Q: What surface does this minibinder cover on its target, a dTTP/UTP pyrophosphatase from Bacteroidota?

Target sequence: MKEYPYKVILGSKSPRRQQLLKELGFQFETLNLDIDESFEKRTIREEIPIHLAEKKSDAFGEVPENTVLLTSDTIVWVNGEAMNKPEGREQAIAMLENLSGRMHEVITAVCLRTSSGKKTFHVVTDVHFKKLKRDEIEYYVDTFEPYDKAGAYGIQEWIGYIGIEKINGSFYNVMGLPLMELYQQLWALAKKGQPDVEYSN

Starting binder: GDDDEEELEAEVEAEKEEVQRDYDNFEEELKKNGGKSPETQRLMKSIERALKKIENGKYKSRSELQLKVEILNVLIEFALSQ

Backbone model:
Amino acid sequence: MKEYPYKVILGSKSPRRQQLLKELGFQFETLNLDIDESFEKRTIREEIPIHLAEKKSDAFGEVPENTVLLTSDTIVWVNGEAMNKPEGREQAIAMLENLSGRMHEVITAVCLRTSSGKKTFHVVTDVHFKKLKRDEIEYYVDTFEPYDKAGAYGIQEWIGYIGIEKINGSFYNVMGLPLMELYQQLWALAKKGQPDVEYSN
Amino acid sequence: GDDDEEELEAEVEAEKEEVQRDYDNFEEELKKNGGKSPETQRLMKSIERALKKIENGKYKSRSELQLKVEILNVLIEFALSQ
């Protein structure tokens, strides 16, 4: 891959997002943009992760020249509600019981911000779970401890092997970053004109 | 309570001192590298602003301070990698 002209900051400490961005071929620094992830109850679907990705971006403050700040947020959307990260074992089990035997949407928004502006986009993937048995749910939660994941699951983990019947959309979006669209947007940003108009000194 | 506020103030002061030591080490690293590139000079403006925000800030939690310190450290990493 051609050398990317921007310094990249990933505004996430998620191991999944770090791995995905690294495997996409980028070098980057990380930081945790810890923010209040509350949102208005009238907020729906993509509006939620779009708002949160932009709120995380704003928390960084001023972005240096020749730097892109990448922030993102992922939700599981089911039955007209967002499903966030579980607070513990019992909530994780309840989330998986709620996802069992039905389709849900995984929605990720990504905000790319430079010193000259920002762009936010989102990607939706449909995910279909089989009817999960209670003992399968308990085994997964106790073994994999999916407390850092929206909807209490990782598609790349055991529960994805045995429990996901079908997806429509990007697999990597479910893991935490919509890599195909992200790759295109990062290179579009580089091609659109670098903010540095000076030649090397 | 009062003990919690006193503990927070002590922790904030200790972190500010550590930040100053890290900045001093960063300046020493720059001297070893024989000066500043144009990119490093632009970054120095951002670094100095970030440091000033930390020095002058009042914090209601450690996480507020820690975010500003992490931002400073990222900028320092970028400057040293030039």
């Amino acid at each position: 891959m051609k050398e990317y002209p921007y310094k990249v900051i990933l505004g996430s400490k998620s191991p999944r997002r770090q791995q995905l961005l690294k495997e996409l071929g980028f070098q980057f620094e990380t930081l945790n943009l810890d923010i209040d992830e509350s949102f208005e109850k009238r907020t729906i679907r993509e509006e939620i992760p779009i708002h949160l990705a932009e709120k995380k971006s704003d928390a960084f403050g001023e972005v240096p020249e020749n730097t892109v700040l990448l922030t993102s947020d992922t939700i599981v959307w089911v039955n007209g509600e967002a499903m966030n990260k579980p607070e513990g074992r019992e909530q994780a089990i309840a989330m998986l019981e709620n996802l069992s035997g039905r389709m849900h949407e995984v929605i990720t928004a990504v905000c790319l911000r430079t010193s000259s502006g920002k762009k936010t986009f989102h990607v939706v993937t449909d995910v279909h779970f089989k009817k999960l048995k209670r003992d399968e749910i308990e085994y997964y939660v106790d073994t994999f401890e999916p407390y850092d994941k929206a909807g209490a699951y990782g598609i790349q983990e055991w529960i994805g092997y045995i429990g996901i019947e079908k997806i429509n959309g990007s697999f990597y979006n479910v893991m935490g970053l919509p890599l195909m669209e992200l790759y295109q947007q990062l290179w579009a940003l580089a091609k659109k004109g670098q903010p540095d108009v000076e030649y090397s000194n | 309570g009062d003990d919690d506020e006193e503990e927070l103030e002590a922790e904030v002061e200790a972190e500010k001192e550590e930040v100053q030591r890290d900045y001093d080490n960063f300046e020493e690293e720059l001297k070893k590298n024989g000066g500043k590139s144009p990119e490093t000079q632009r970054l120095m403006k951002s670094i100095e602003r970030a440091l000033k925000k930390i020095e002058n800030g009042k914090y209601k939690s450690r996480s507020e301070l820690q975010l500003k310190v992490e931002i400073l450290n990222v900028l320092i990493e970028f400057a040293l990698s030039q």

A: It covers a patch of strands, loops and a helix, where the target's Ile9, Leu31, Leu33, Phe60 and Pro64 offer nonpolar surface among the charged Lys7, Glu29, Glu62 and Glu65. The binder meets it with its second and third helices. All structures and binding effects here come from computation, not measurement.

Q: The first round makes two substitutions in the binder, p.Arg42Leu and p.Glu77Met. What do they replace, and what happens?

A: Arg42 forms a salt bridge with the target's Glu65, while Glu77 sits near the like-charged target Glu29. The pair is expected to hurt. No reliable binding arrangement emerges, so neither substitution can be singled out.

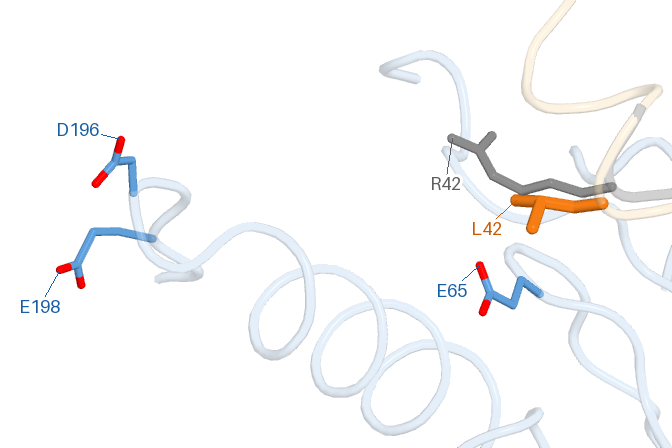
Substitution p.Arg42Leu near target Glu65, with the old side chain gray, the new one orange and target residues blue. Here and below, any dashes link polar atoms that lie close in one sampled model; the text follows the consensus of the predictions, so the two can differ.

Q: What about p.Ile71Leu alone?

A: Ile71, on the binder's third helix, rests against the target's Phe60. The calculation strongly disfavors the swap and cannot place the binder with confidence. Leucine is equally greasy but branches farther from the backbone, so shape probably matters here.

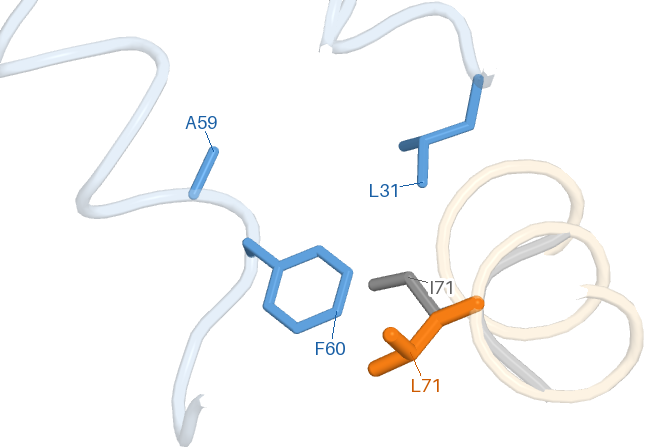
Substitution p.Ile71Leu, laid onto the earlier pose, with target Leu31, Ala59 and Phe60.

Q: And p.Arg42Ser with p.Ile71Val?

A: These replace the same partners of target Glu65 and Phe60, and are expected to make little difference. Ser42 hydrogen-bonds to Glu65 and Val71 still meets Phe60, though binder Ser81 loses its hydrogen bond to target Lys7. Valine branches where isoleucine does, which may explain the tolerance, and the salt bridge looks dispensable. The starting design remains the current lead.

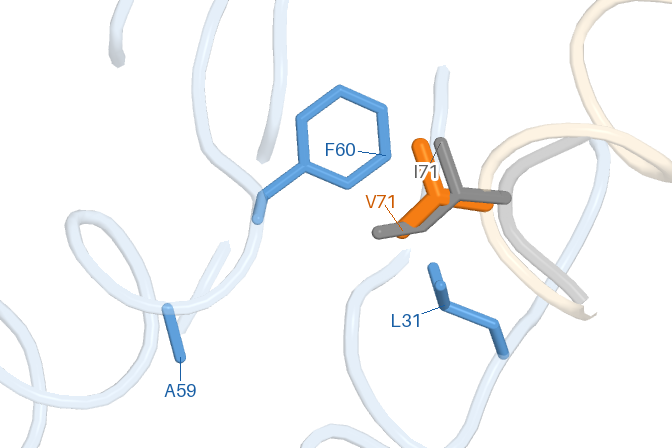
Substitution p.Ile71Val with target Leu31, Ala59 and Phe60.

Q: How do p.Arg49Tyr and p.Glu70Tyr fare?

A: Arg49, on the second helix, pairs with target Glu62, and Glu70 hydrogen-bonds to the backbone of target Asn32. The calculation is roughly indifferent, and neither is kept. The binder sits differently, however. Tyr49 has no lasting contact, while Tyr70 lies against target Ile9, Glu62 and Pro64 and hydrogen-bonds to the backbone of Phe60 and Glu62. The new contacts may simply offset the old.

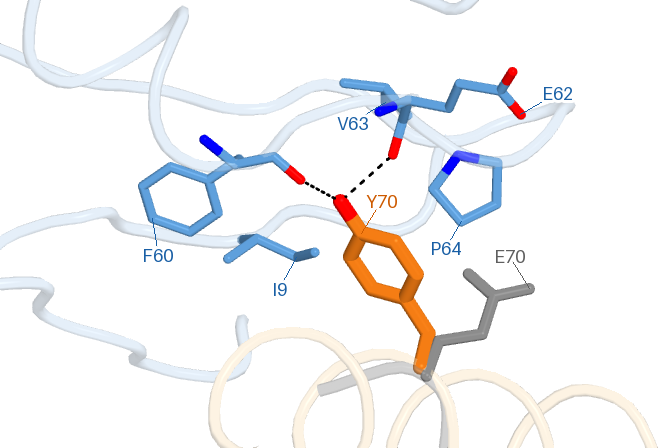
Substitution p.Glu70Tyr, with the old binder laid onto the new pose, beside target Ile9, Phe60, Glu62 and Pro64.

Q: What of p.Ile76Val with p.Glu77Ala?

A: Ile76 makes no consistent target contact, and Glu77 is the acid beside target Glu29. This pair is expected to help and enters the current lead. Val76 also stays off the target, and Ala77 only grazes Glu29. Relief of charge repulsion is plausible, though the two are not separated, and methionine removed the same charge in a disfavored pair.

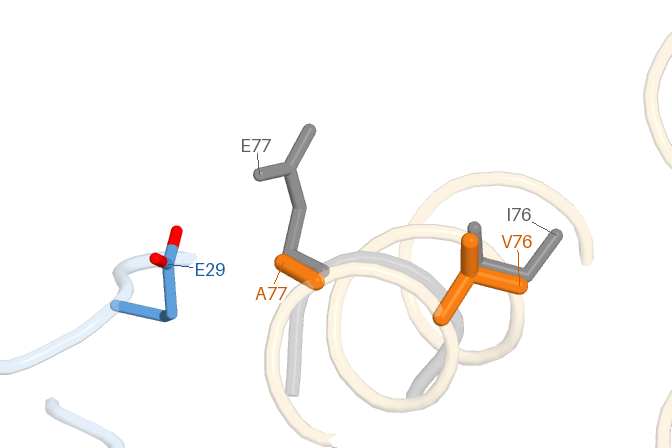
Substitutions p.Glu77Ala and p.Ile76Val with target Glu29.

Q: What follows from p.Leu67Met and p.Phe78Glu?

A: In the current lead, Leu67 lightly brushes the target around Leu33, and Phe78 covers target Lys7, Ile9 and Glu29. Together they are expected to hurt badly, leaving the binder's placement uncertain. An acid against nonpolar Ile9 and beside Glu29 is a likely culprit, but the methionine may contribute.

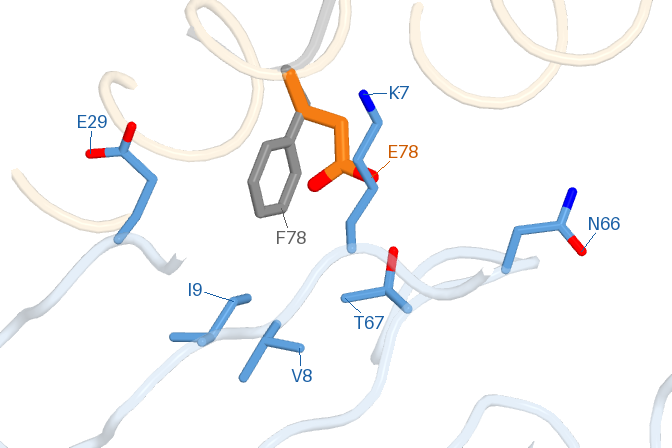
Substitution p.Phe78Glu, laid onto the earlier pose, with target Lys7, Ile9 and Glu29.

Q: And at the same positions, p.Leu67Asn with p.Phe78Ile?

A: Again the loosely engaged leucine and the ring over the target's strands are replaced. The calculation favors this pair, and both are carried forward. Asn67 nestles against target Leu33 and Asp34, hydrogen-bonding to the latter's backbone, while Ile78 keeps Lys7 and Ile9 covered. Binder Ser63 gains a hydrogen bond to Asp34, Glu70 gains a salt bridge to target Lys13, and Ile71 shifts from target Leu31 to Leu33. A polar group by the loop and a compact hydrophobe on the strand may both contribute.

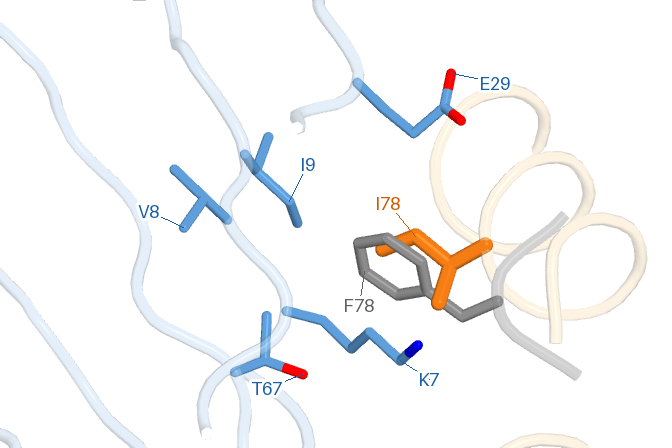
Substitution p.Phe78Ile with target Lys7, Ile9 and Glu29.

Q: What do p.Asn67Tyr and p.Glu70Phe do?

A: They remove Asn67's hold on target Leu33 and Asp34, and Glu70's contacts with Lys13 and Leu31. The result is heavily disfavored by the calculation. The binder moves, putting Tyr67 against target Lys7, Ile9 and Thr67, and Phe70 against Ile9, Phe60 and Pro64. The rings seem to seek nonpolar surface at the cost of the previous fit.

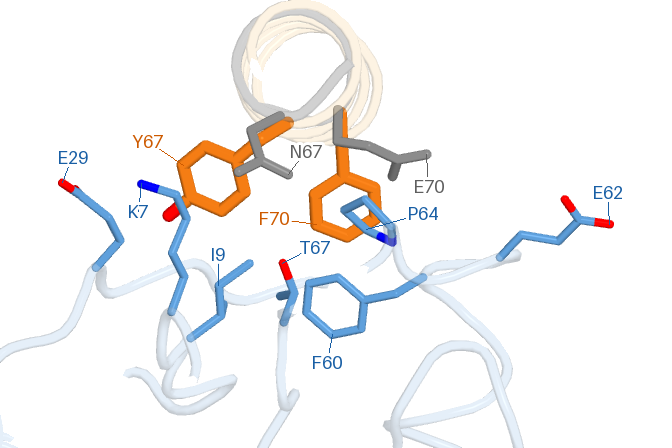
Substitutions p.Glu70Phe and p.Asn67Tyr, with the old binder laid onto the new pose, beside target Lys7, Ile9, Phe60 and Pro64.

Q: How about p.Ser46Val?

A: Ser46, on the second helix, just reaches target Pro64. Valine is expected to help, and joins the current lead. It presses against both Glu62 and Pro64, probably filling space that serine leaves open. Binder Glu39 gains a hydrogen bond to target Asn66, Arg42 settles against Glu65, and Ile71 regains Leu31. The gain comes despite Ser63 and Asn67 losing their hydrogen bonds to Asp34, and Asn67 leaving Leu33.

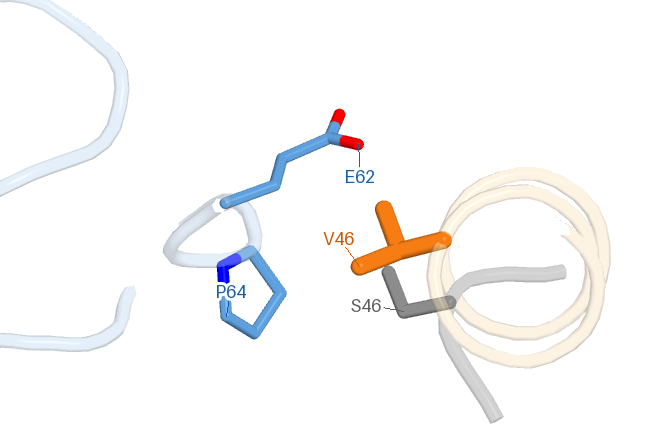
Substitution p.Ser46Val with target Glu62 and Pro64.

Q: Suppose p.Val46Ser is combined with p.Ile78Val?

A: Val46 lies on target Glu62 and Pro64, and Ile78 on Lys7 and Ile9. The calculation disfavors the combination. Ser46 hardly reaches Pro64, while Val78 retains its neighbors and adds Glu29. Asn67 recovers its backbone bond, but the Glu39 bond disappears and binder Leu75 leaves target Phe60. Undoing the previous gain could explain this, so Val78's own effect is unclear.

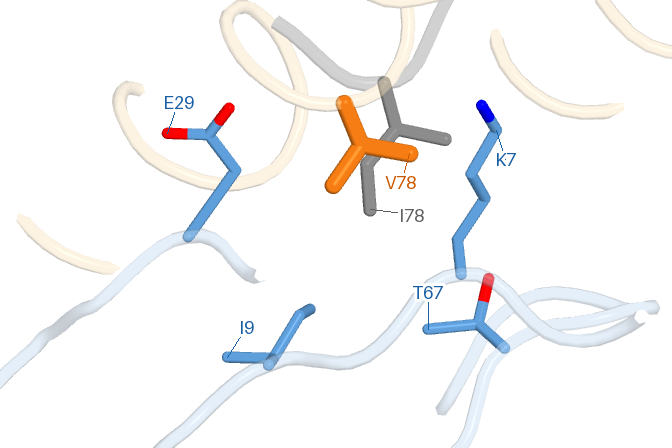
Substitution p.Ile78Val with target Lys7, Ile9 and Glu29.

Q: What happens with p.Arg49Lys and p.Leu75Arg?

A: Arg49 forms a salt bridge with target Glu62, and Leu75 sits against Phe60 and Pro64. These are expected to hurt greatly, and no dependable complex is predicted. Lysine preserves a charge, whereas arginine brings one onto nonpolar surface, making position 75 the likelier, though unproven, cause.

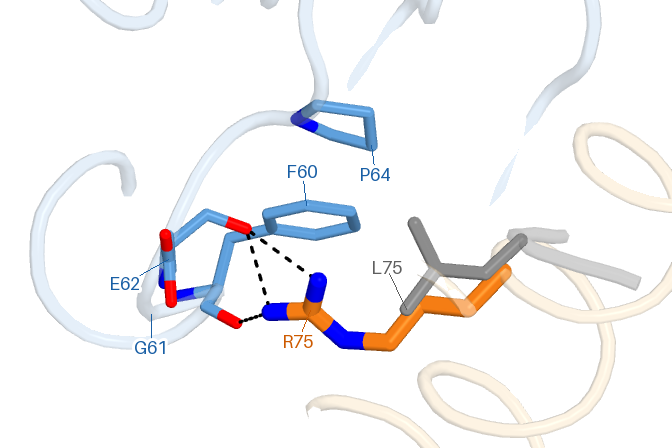
Substitution p.Leu75Arg with target Phe60, Glu62 and Pro64.

Q: And p.Lys68Gln?

A: Lys68 only skims target Ala59. The change is neither favored nor disfavored to any real degree, and is not kept. Gln68 is just as peripheral, which probably explains why. Elsewhere, binder Asn67 and Glu70 bond to the target backbone at Asp34 and Asn32, while Glu70 lets go of Lys13.

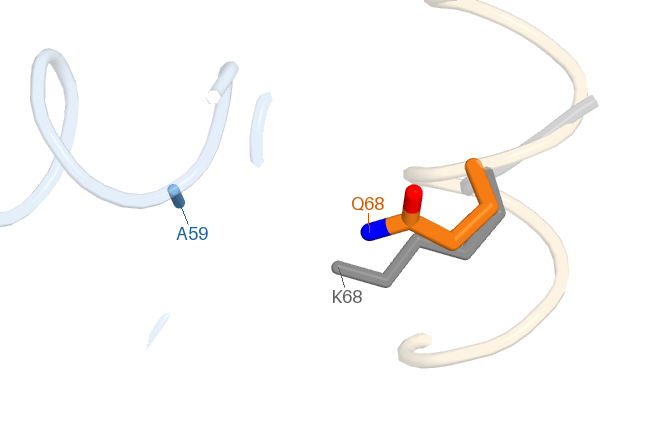
Substitution p.Lys68Gln with target Ala59.

Q: What does p.Val74Tyr do?

A: Val74 sits on the target's strands, touching Ile9, Glu29 and Leu31. Tyrosine is expected to hurt. It keeps Ile9 and Glu29 but loses Leu31, and binder Val46, Ile71 and Ile78 lose Pro64, Leu31 and Ile9 respectively. Lys68 gains a hydrogen bond to the backbone of target Ala59, but the ring seems too bulky for its neighbors to stay seated.

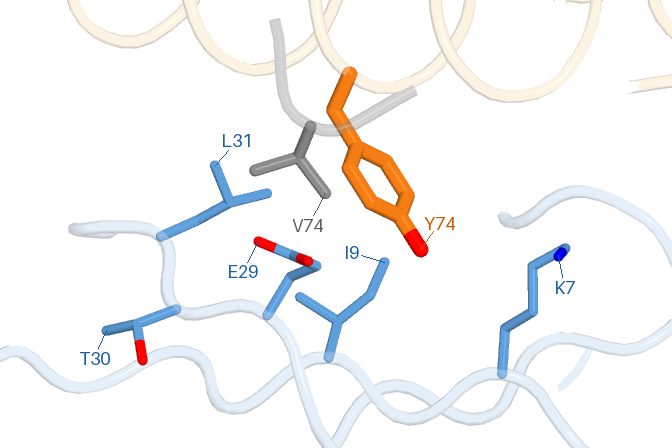
Substitution p.Val74Tyr with target Ile9, Glu29 and Leu31.

Q: How about p.Val46Tyr with p.Glu70Trp?

A: Val46 contacts target Glu62 and Pro64, while Glu70 contacts Lys13 and Leu31. This pair is sharply disfavored by the calculation. With no trustworthy placement there are no contacts to interpret, although crowding by either ring is conceivable.

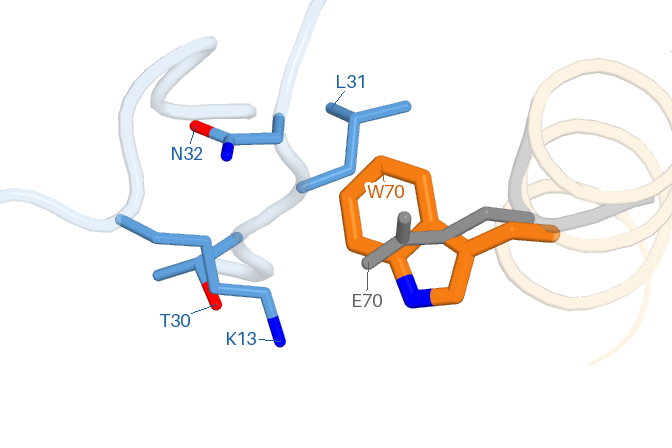
Substitution p.Glu70Trp, laid onto the earlier pose, with target Lys13, Leu31 and Asn32.

Q: And p.Asn67Thr with p.Ile71Tyr?

A: Asn67 now only brushes target Asp34, while Ile71 spans Leu31, Leu33 and Phe60. The substitutions are expected to hurt. Thr67 moves to target Ala59 and Phe60. Tyr71 gives up Leu33 and extends to Gly61 and Glu62, bonding to the latter's backbone. Binder Lys68 bonds to Ala59, but Glu70 loses Lys13 and Leu31, and Leu75 loses Phe60. The ring may displace its neighbors, though threonine's share is unknown.

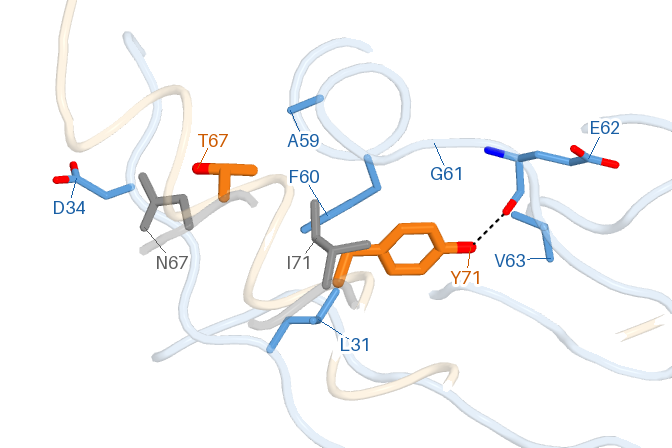
Substitutions p.Ile71Tyr and p.Asn67Thr with target Leu31, Ala59, Phe60 and Glu62.

Q: Which design comes out best overall?

A: The one carrying p.Ser46Val, p.Leu67Asn, p.Ile76Val, p.Glu77Ala and p.Phe78Ile. The calculation favors it far above the start, and its interface is predicted with confidence.

Final binder: GDDDEEELEAEVEAEKEEVQRDYDNFEEELKKNGGKSPETQRLMKVIERALKKIENGKYKSRSELQNKVEILNVLVAIALSQ

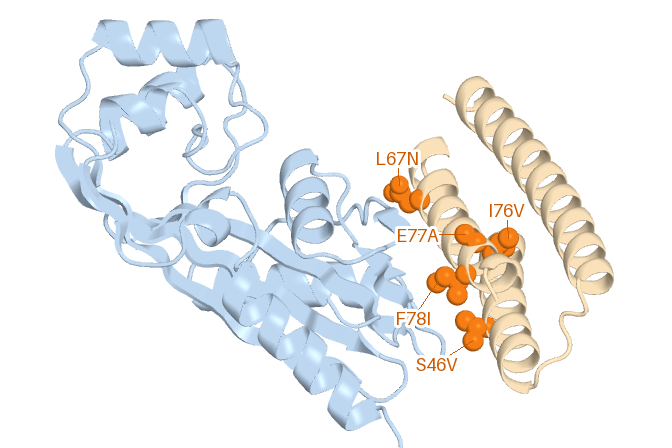
The final complex, with the target pale blue, the binder pale orange and side chains that differ from the start as orange spheres.

Q: So what does this target want from a binder?

A: The predictions favor a core of compact nonpolar side chains. Binder Ile71, Val74, Leu75 and Ile78 cover target Ile9, Leu31, Leu33, Phe60 and Pro64, while Leu43 and Val46 meet Pro64 from the second helix. Position 71 seems to need branching next to the backbone, and valine is favored over serine at 46 and over tyrosine at 74.

Polar partners line the rim: binder Glu39 with target Asn66, Arg42 with Glu65, Arg49 with Glu62, Glu70 with Lys13, and Ser81 with Lys7. Several can be traded with little predicted cost. The favored design also has alanine rather than an acid beside target Glu29, and asparagine at 67.

The predictions argue against leucine at 71 and tyrosine at 74. Less certainly, because they come paired with other substitutions, they also disfavor charges at 75 or 78 and large rings at 46, 67 or 71.